# Minibinder mutations at the surface of Smittium glucosamine 6-phosphate N-acetyltransferase

The target was glucosamine 6-phosphate N-acetyltransferase from Smittium.

Target sequence: MSEYLFDPSLISAQVRESIGPDFSVRPLSINDFENGYMEILQTLTTVGDVTKEMYEAQFSLMKSLNKYIVVFVETKSNKIAASGALLVELKFAQNCGKVGHIEDVAVIPSFQGRKLGFLIISVLKAMAVDLKCYKISLNCNEGNIPFYQKCGLEKRESQMVLYIKSLQRL

Starting minibinder sequence: NDDDDDLTALQILFYKYFEAWALFKEKKAAGEEFTEEDIDNFLDELEASLKRNGIDNPSIKELARSMFDGFLEFVKDDDDDVNVQ

Structure prediction before any mutation:
Amino acid sequence: MSEYLFDPSLISAQVRESIGPDFSVRPLSINDFENGYMEILQTLTTVGDVTKEMYEAQFSLMKSLNKYIVVFVETKSNKIAASGALLVELKFAQNCGKVGHIEDVAVIPSFQGRKLGFLIISVLKAMAVDLKCYKISLNCNEGNIPFYQKCGLEKRESQMVLYIKSLQRL
Amino acid sequence: NDDDDDLTALQILFYKYFEAWALFKEKKAAGEEFTEEDIDNFLDELEASLKRNGIDNPSIKELARSMFDGFLEFVKDDDDDVNVQ
């Protein structure tokens, strides 16, 4: 069984070469629980008390769910500097098309200011077109709208949310 | 068909973006500026590639202009990190 969440070749050689040499880009690894991935997620949301066993179980389930988590690793330190996810939703619409949802994009604070957020979005967009998605979609804070407009996205609709769990934990 | 042409056009455009990033890094290392002329050159290369693939789609050209203008603004800006939930 591969240590990676998905086949690394889904990140094209041209993309990998463009990211280097100071950083490399690869799929999330089953070993990244101990290599800083949980710390990245903590910058975005409440993670809770996730154990290695819980991480590994969820990782195994994700392998079959069209979820593509990528990480940027600083070559010098071998530390994860940034991450982002593409979730590919299969639909009947648009001749049985696919929608790529960008989620969980974060850059570790000590690595900010090096364009990694821009690069992660660019990697996920390239993967979405390579996977033949007809649409790329994300939700963002209002302050980030100008950034994503520069990335070629348009402001379209509002997100509506009902929290099923306690409001203090979502 | 037209759907395949649109996918091809977006692939060409998004990969041109990585070429622009590579040039920006090369110029930065050499102490050179990334300029509007560089953007114009990438847009010309994109148009040539679309023509070679038989693609004539004004919406893709408009999107490309918007994205490369945004790229130029982005590489001039030192503040670049945003989070997505």

All structures and effects on binding described here were computed, and none was measured.

## The middle of the first helix

Introducing Phe14Thr and Tyr15Arg into the binder decreased its predicted affinity for the target. Both positions lay in the binder's first helix, where Phe14 had rested against target Lys125 and Val129. Tyr15 had reached across target Gln14, Val15 and Ala126 and hydrogen-bonded to Ser12 and Asp130. The smaller threonine met only target Ala126, and the arginine only Gln14, forming no salt bridge with Asp130. This design could not show whether the cost came from removing the rings or from what replaced them. The starting sequence remained the template, the best design so far and the basis for further mutations.

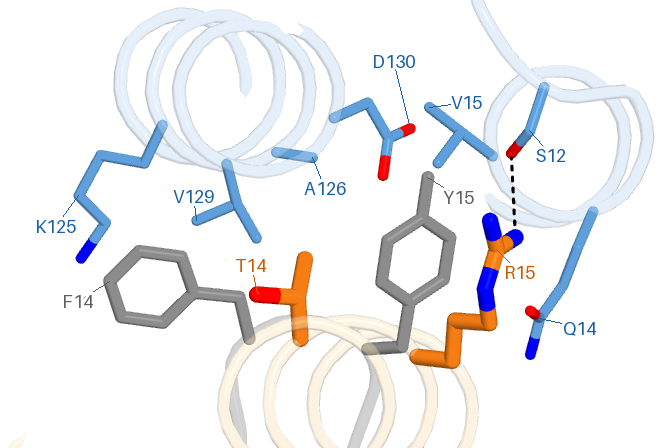
Binder Phe14Thr and Tyr15Arg, with old side chains in gray and new ones in orange, beside target Ser12, Gln14, Lys125, Val129 and Asp130 in blue. These views use one predicted model apiece and draw its polar contacts as dashes; the text counts only contacts that most of the models share.

## The third helix, the tail and the surface around target Phe118

The next design modeled Phe74Leu with Asp80Leu, and it appeared to enhance binding greatly. In the binder's third helix, Leu74 kept the phenylalanine's contacts with target Phe118 and Phe147 and its main-chain hydrogen bond to Lys115, while its side chain traded Lys115 for Lys150. In the binder's C-terminal tail, Asp80 had lain against target Gly113 and Lys115, whereas Leu80 joined Leu74 on target Phe147 and Lys150. Binder Asp81 and Val82 also settled against target Gly117.

An aromatic ring and the aliphatic stem of a lysine are good partners for leucine, so better cover of this nonpolar patch probably helped, although neither mutation was tested alone. This design became the template.

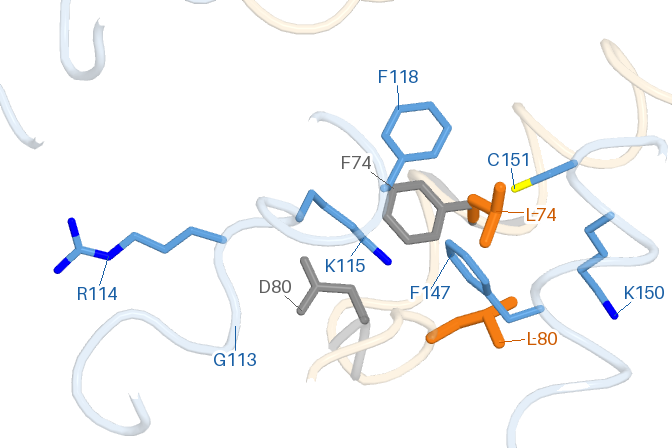
Binder Phe74Leu and Asp80Leu with target Gly113, Lys115, Phe118, Phe147 and Lys150.

Compared with the new template, Trp21Tyr with Asn83Lys was predicted to reduce affinity sharply. In the first helix, the broad indole of Trp21 had spanned target Lys115, Phe118 and Leu119, of which tyrosine reached only Leu119. In the tail, Asn83 had paired its backbone with that of target Val107 and leaned on Gln112. Lys83 instead made a main-chain hydrogen bond to target Asn144, which binder Val84 no longer did, and binder Gln85 let go of target Ile102 and Glu103. The smaller ring, the rearranged tail or both could have been responsible, and neither mutation was kept.

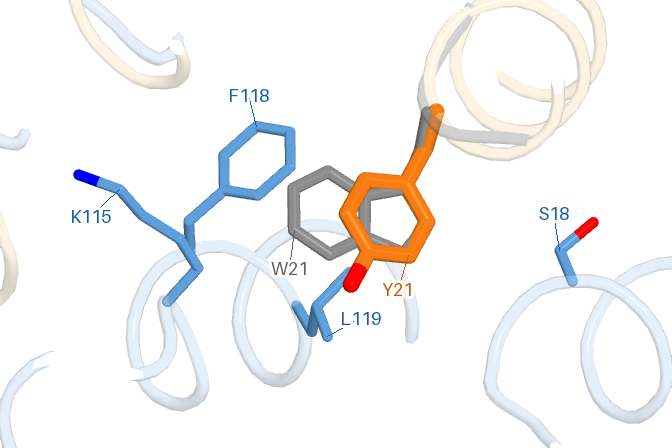
Binder Trp21Tyr with target Ser18, Lys115, Phe118 and Leu119.

Introducing Met67Leu and Leu80Gln greatly decreased the computed affinity. Met67, in the third helix, had only grazed the target, and leucine there made contact with target Gly152. The larger change was in the tail, where Gln80 found no lasting partner in place of target Phe147 and Lys150, and neighboring Asp81 lost its hydrogen bond to the backbone of target Lys115. With aspartate and glutamine both appearing in poorer designs, position 80 seemed to prefer a nonpolar side chain. The template was retained.

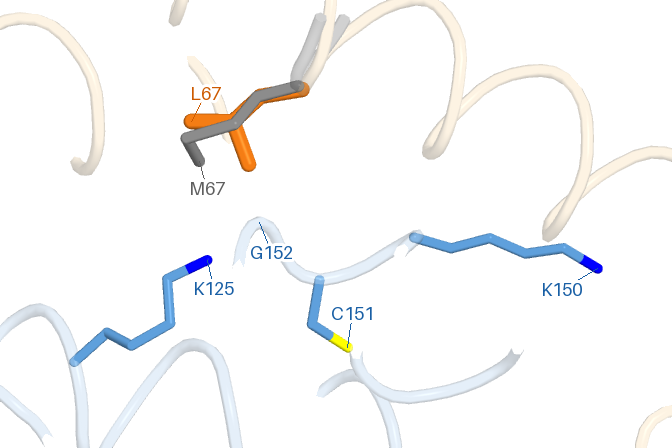
Binder Met67Leu with target Lys125, Lys150, Cys151 and Gly152.

Tyr17Lys and Glu73Lys were modeled together and appeared to impair binding severely. In the template, Tyr17 of the first helix lay against target Phe118, and Glu73 of the third formed a salt bridge with target Lys150. The mutant could not be placed reliably on the target, so its contacts were unknown. Removing an aromatic partner and setting one lysine opposite another were both plausible causes. The pair was dropped.

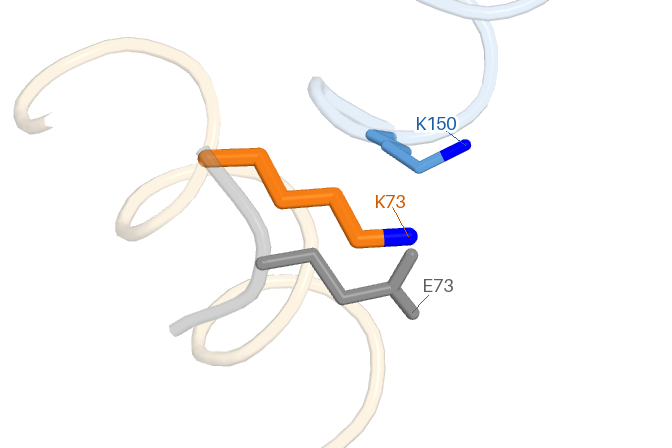
Binder Glu73Lys, overlaid on the template's pose, beside target Lys150.

## The target-facing side of the first helix

Phe14Ser with Tyr15Glu was predicted to roughly preserve the template's affinity. Ser14 only brushed target Ala126, where phenylalanine had covered Lys125, Val129 and Ile136. Glu15 replaced the tyrosine's whole network with a main-chain hydrogen bond to target Gln14. Elsewhere on the helix, Leu10 gained contact with target Val129, and Phe18 and Lys25 with target Ile19, which may have compensated.

The rings at 14 and 15 were therefore dispensable in this background, and their loss alone was an incomplete explanation for the earlier threonine and arginine design. With no gain, the template stayed as it was.

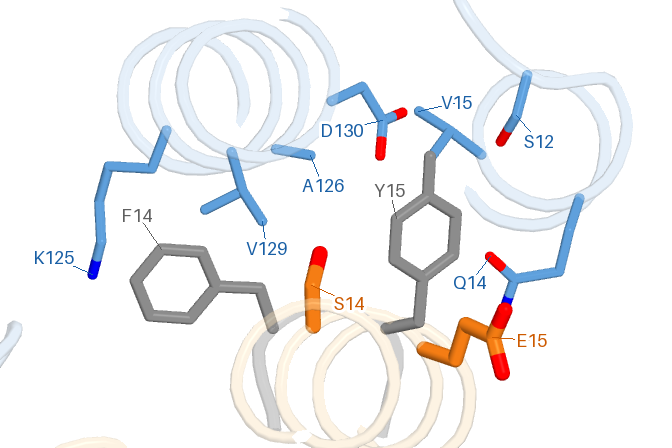
Binder Phe14Ser and Tyr15Glu with target Ser12, Gln14, Ala126, Val129 and Asp130.

Introducing Phe18Trp and Val82Lys caused a large drop in predicted affinity. Binder Phe18 had sat between two target helices, with Val15 and Ser18 on one side and Ser122 and Val123 on the other. In the tail, Val82 had touched target Gly117 and Phe147. No trustworthy complex emerged, so it could only be inferred that the indole was too bulky for its slot or that a charge was unwelcome beside target Phe147. Neither mutation went forward.

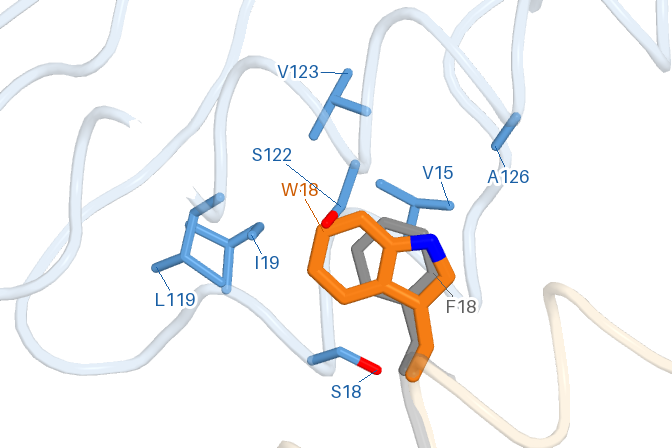
Binder Phe18Trp, overlaid on the template's pose, among target Val15, Ser18, Ile19, Ser122 and Val123.

The following design modeled Phe18Thr with Asp78Gln, and it appeared to weaken binding drastically. Again the binder's position on the target was uncertain. Asp78 in the tail had merely skimmed target Gly113 and Lys115, which made position 18 the likelier cause: a short, polar threonine would leave much of the space between the target helices empty. Together with the tryptophan design, this suggested a site matched to phenylalanine's size and shape. The template was unchanged.

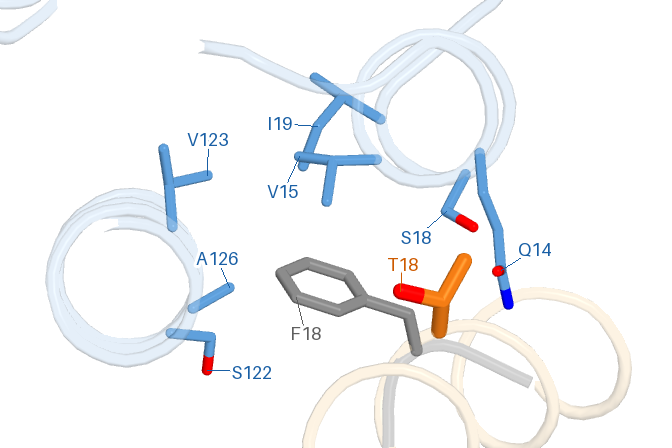
Binder Phe18Thr, overlaid on the template's pose, among target Val15, Ser18, Ser122, Val123 and Ala126.

Relative to the template, Gln11Ser with Asp78Lys was predicted to reduce affinity greatly. Gln11 in the first helix had been long enough to lie along target Val129 and hydrogen-bond to Asp130, and serine scarcely reached either. Lys78 stayed as peripheral as the aspartate, although it brought a positive charge near target Lys115. Binder Val84 also lost contact with target Leu44. Either the shortened reach or the charge reversal might have mattered, and both mutations were discarded.

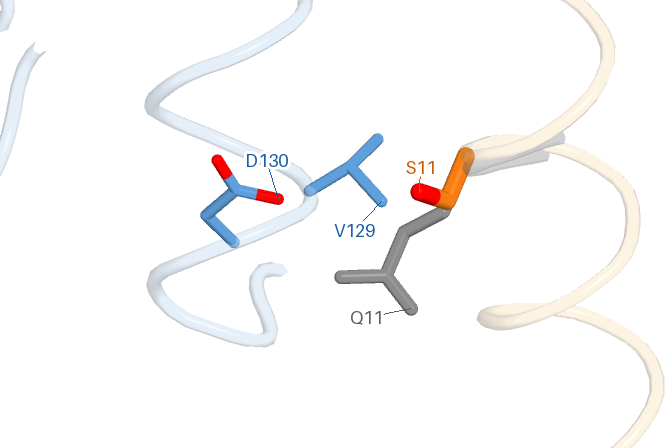
Binder Gln11Ser with target Val129 and Asp130.

## Around target Phe147 and Lys150

Introducing Gly70Met and Asp77Glu steeply decreased the expected affinity. Met70 in the third helix reached target Lys150, which glycine had hardly approached. Glu77 in the tail kept its main-chain hydrogen bond to target Lys115 and added a salt bridge to Lys150. Binder Glu73, however, lost both its packing and its salt bridge with that lysine. The new side chains seemed to compete for a partner that was already engaged, although that exchange did not readily explain so large a loss. They were not kept.

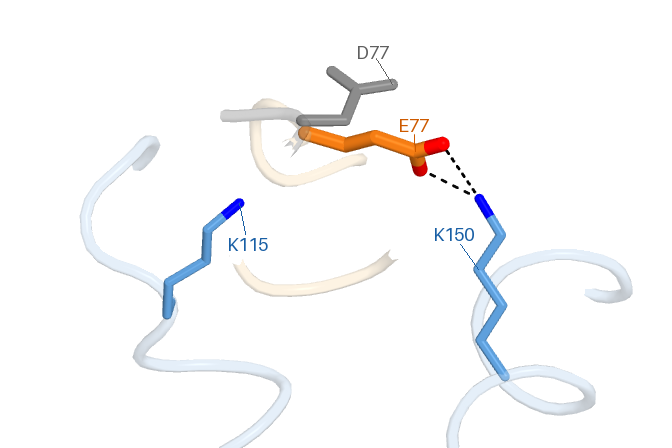
Binder Asp77Glu with target Lys115 and Lys150.

When Glu73Trp and Asn83His were modeled, they appeared to impair binding. Trp73 exchanged the salt bridge for contact with target Phe147, and binder Leu74 and Leu80 both came away from target Lys150. His83, like lysine before it, gave up the backbone pairing with target Val107 and bonded to Asn144. The result was consistent with a preference for an acid at 73, for asparagine at 83 or for both, and the template stood.

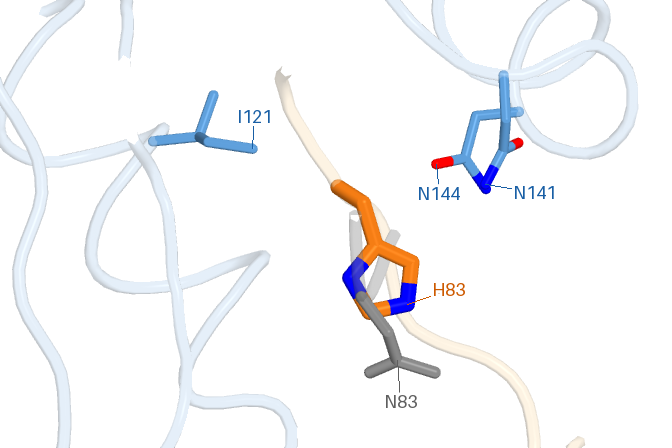
Binder Asn83His, with the template overlaid on the new pose, near target Ile121, Asn141 and Asn144.

Leu10Met with Leu74Ile, compared with the template, was predicted to enhance affinity. Met10 in the first helix made the same glancing approach to target Val129 as leucine had. Ile74 kept target Phe118, Phe147 and Lys150 as neighbors, along with the main-chain hydrogen bond to Lys115. Binder Gln85 gained contact with target Cys140, while Trp21 lost target Phe118 and Asp81 lost target Gly117.

These small shifts did not explain the gain. The β-branched isoleucine may have fitted the patch better, but its effect could not be separated from that of Met10. Both were carried into the new template.

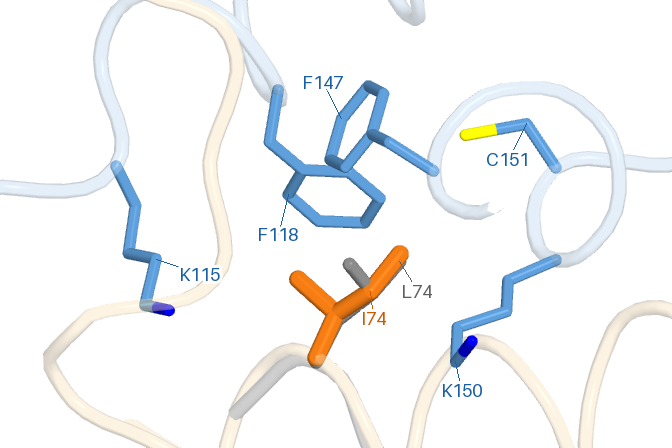
Binder Leu74Ile with target Lys115, Phe118, Phe147, Lys150 and Cys151.

## Around target Ser18 and Leu119

Introducing Lys25Leu and Ser66Tyr left the predicted affinity essentially unchanged. Lys25, late in the first helix, had donated hydrogen bonds to the backbone of target Ser18 and Gly20, which a leucine side chain cannot do. In the third helix, Ser66 had hardly met the target, whereas Tyr66 lay against target Gln149 and Gly152 and bonded to the Gln149 backbone. Binder Trp21 also picked up target Ile19, and binder Glu19 bonded to target Gln14. Gains and losses may have canceled, and the design was not adopted.

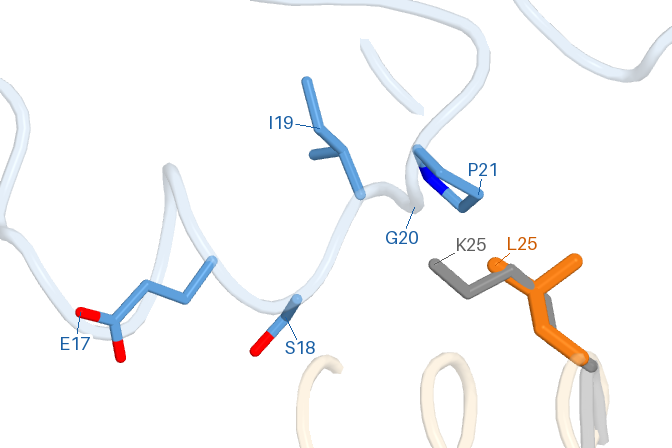
Binder Lys25Leu with target Glu17, Ser18, Ile19, Gly20 and Pro21.

Trp21Tyr was then modeled with Ser66Tyr, and the pair appeared to impair binding. Tyr66 made the same contacts as in the previous design, while Tyr21 kept target Leu119 but lost the tryptophan's contact with Lys115. Because Tyr66 had just been tolerated, albeit with a different partner, the smaller ring at 21 was the more probable cause. The template kept Trp21 and Ser66.

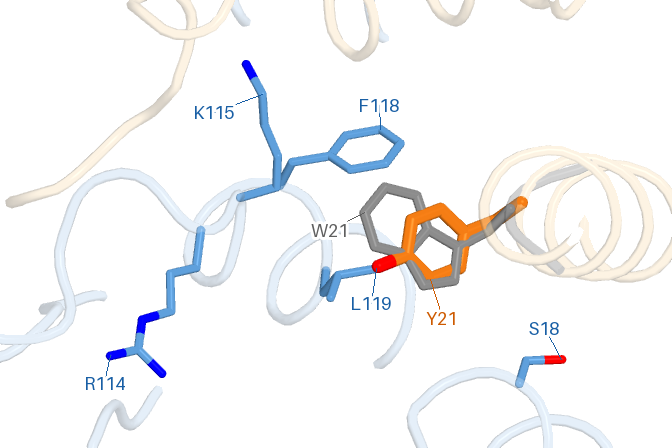
Binder Trp21Tyr with target Arg114, Lys115, Phe118 and Leu119.

Against the template, Tyr17Arg with Phe18Met was predicted to reduce affinity severely. The mutations removed the ring beside target Phe118 and the ring between target Val15 and Val123, and no dependable binding orientation was found. Flexible side chains, whether charged or nonpolar, presumably made poor substitutes for these flat surfaces, though the two effects could not be disentangled. The design was set aside.

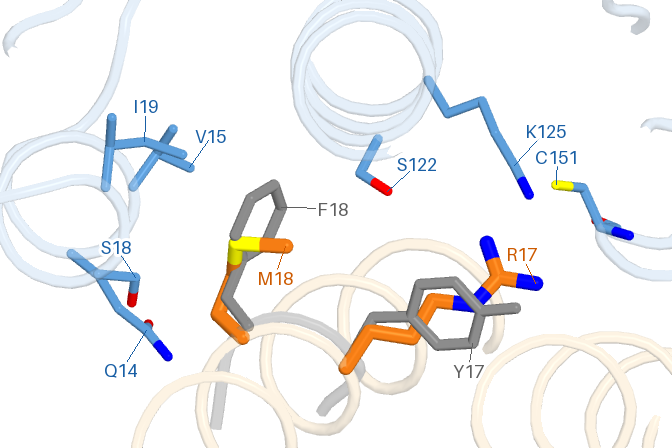
Binder Tyr17Arg and Phe18Met, overlaid on the template's pose, with target Val15, Ser18, Ser122, Lys125 and Cys151.

## The whole interface

The best design overall carried Leu10Met, Phe74Ile (reached by way of leucine) and Asp80Leu. It was predicted to bind far better than the starting sequence, and its interface was modeled with confidence.

Final sequence: NDDDDDLTAMQILFYKYFEAWALFKEKKAAGEEFTEEDIDNFLDELEASLKRNGIDNPSIKELARSMFDGFLEIVKDDDLDVNVQ

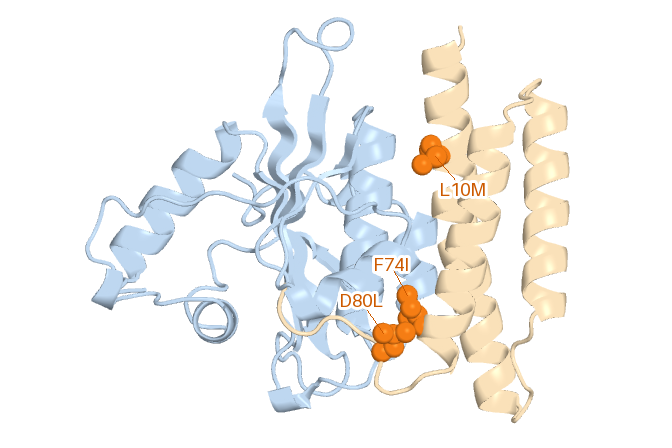
The whole final complex, with the target in pale blue, the binder in pale orange and binder Met10, Ile74 and Leu80 as orange spheres.

The predictions favored aliphatic side chains at binder positions 74 and 80, covering target Phe147 and Lys150, with binder Glu73 pairing with that lysine's charge. In the first helix they favored Tyr17 against target Phe118, Phe18 between the two target helices, Trp21 across target Lys115 and Leu119, and Gln11 reaching target Asp130. In the tail they favored a small nonpolar Val82, and Asn83 with its backbone paired to target Val107. Binder positions 14, 15, 25 and 66 tolerated some changes without benefit.

Since mutations always came in pairs, each single-position preference remained an inference. On that footing, the changes to avoid were a polar residue at binder position 80, a positive charge at 17, 73 or 82, a larger, smaller or more flexible residue at 18, a smaller ring at 21, and added contacts that displaced Glu73 from target Lys150.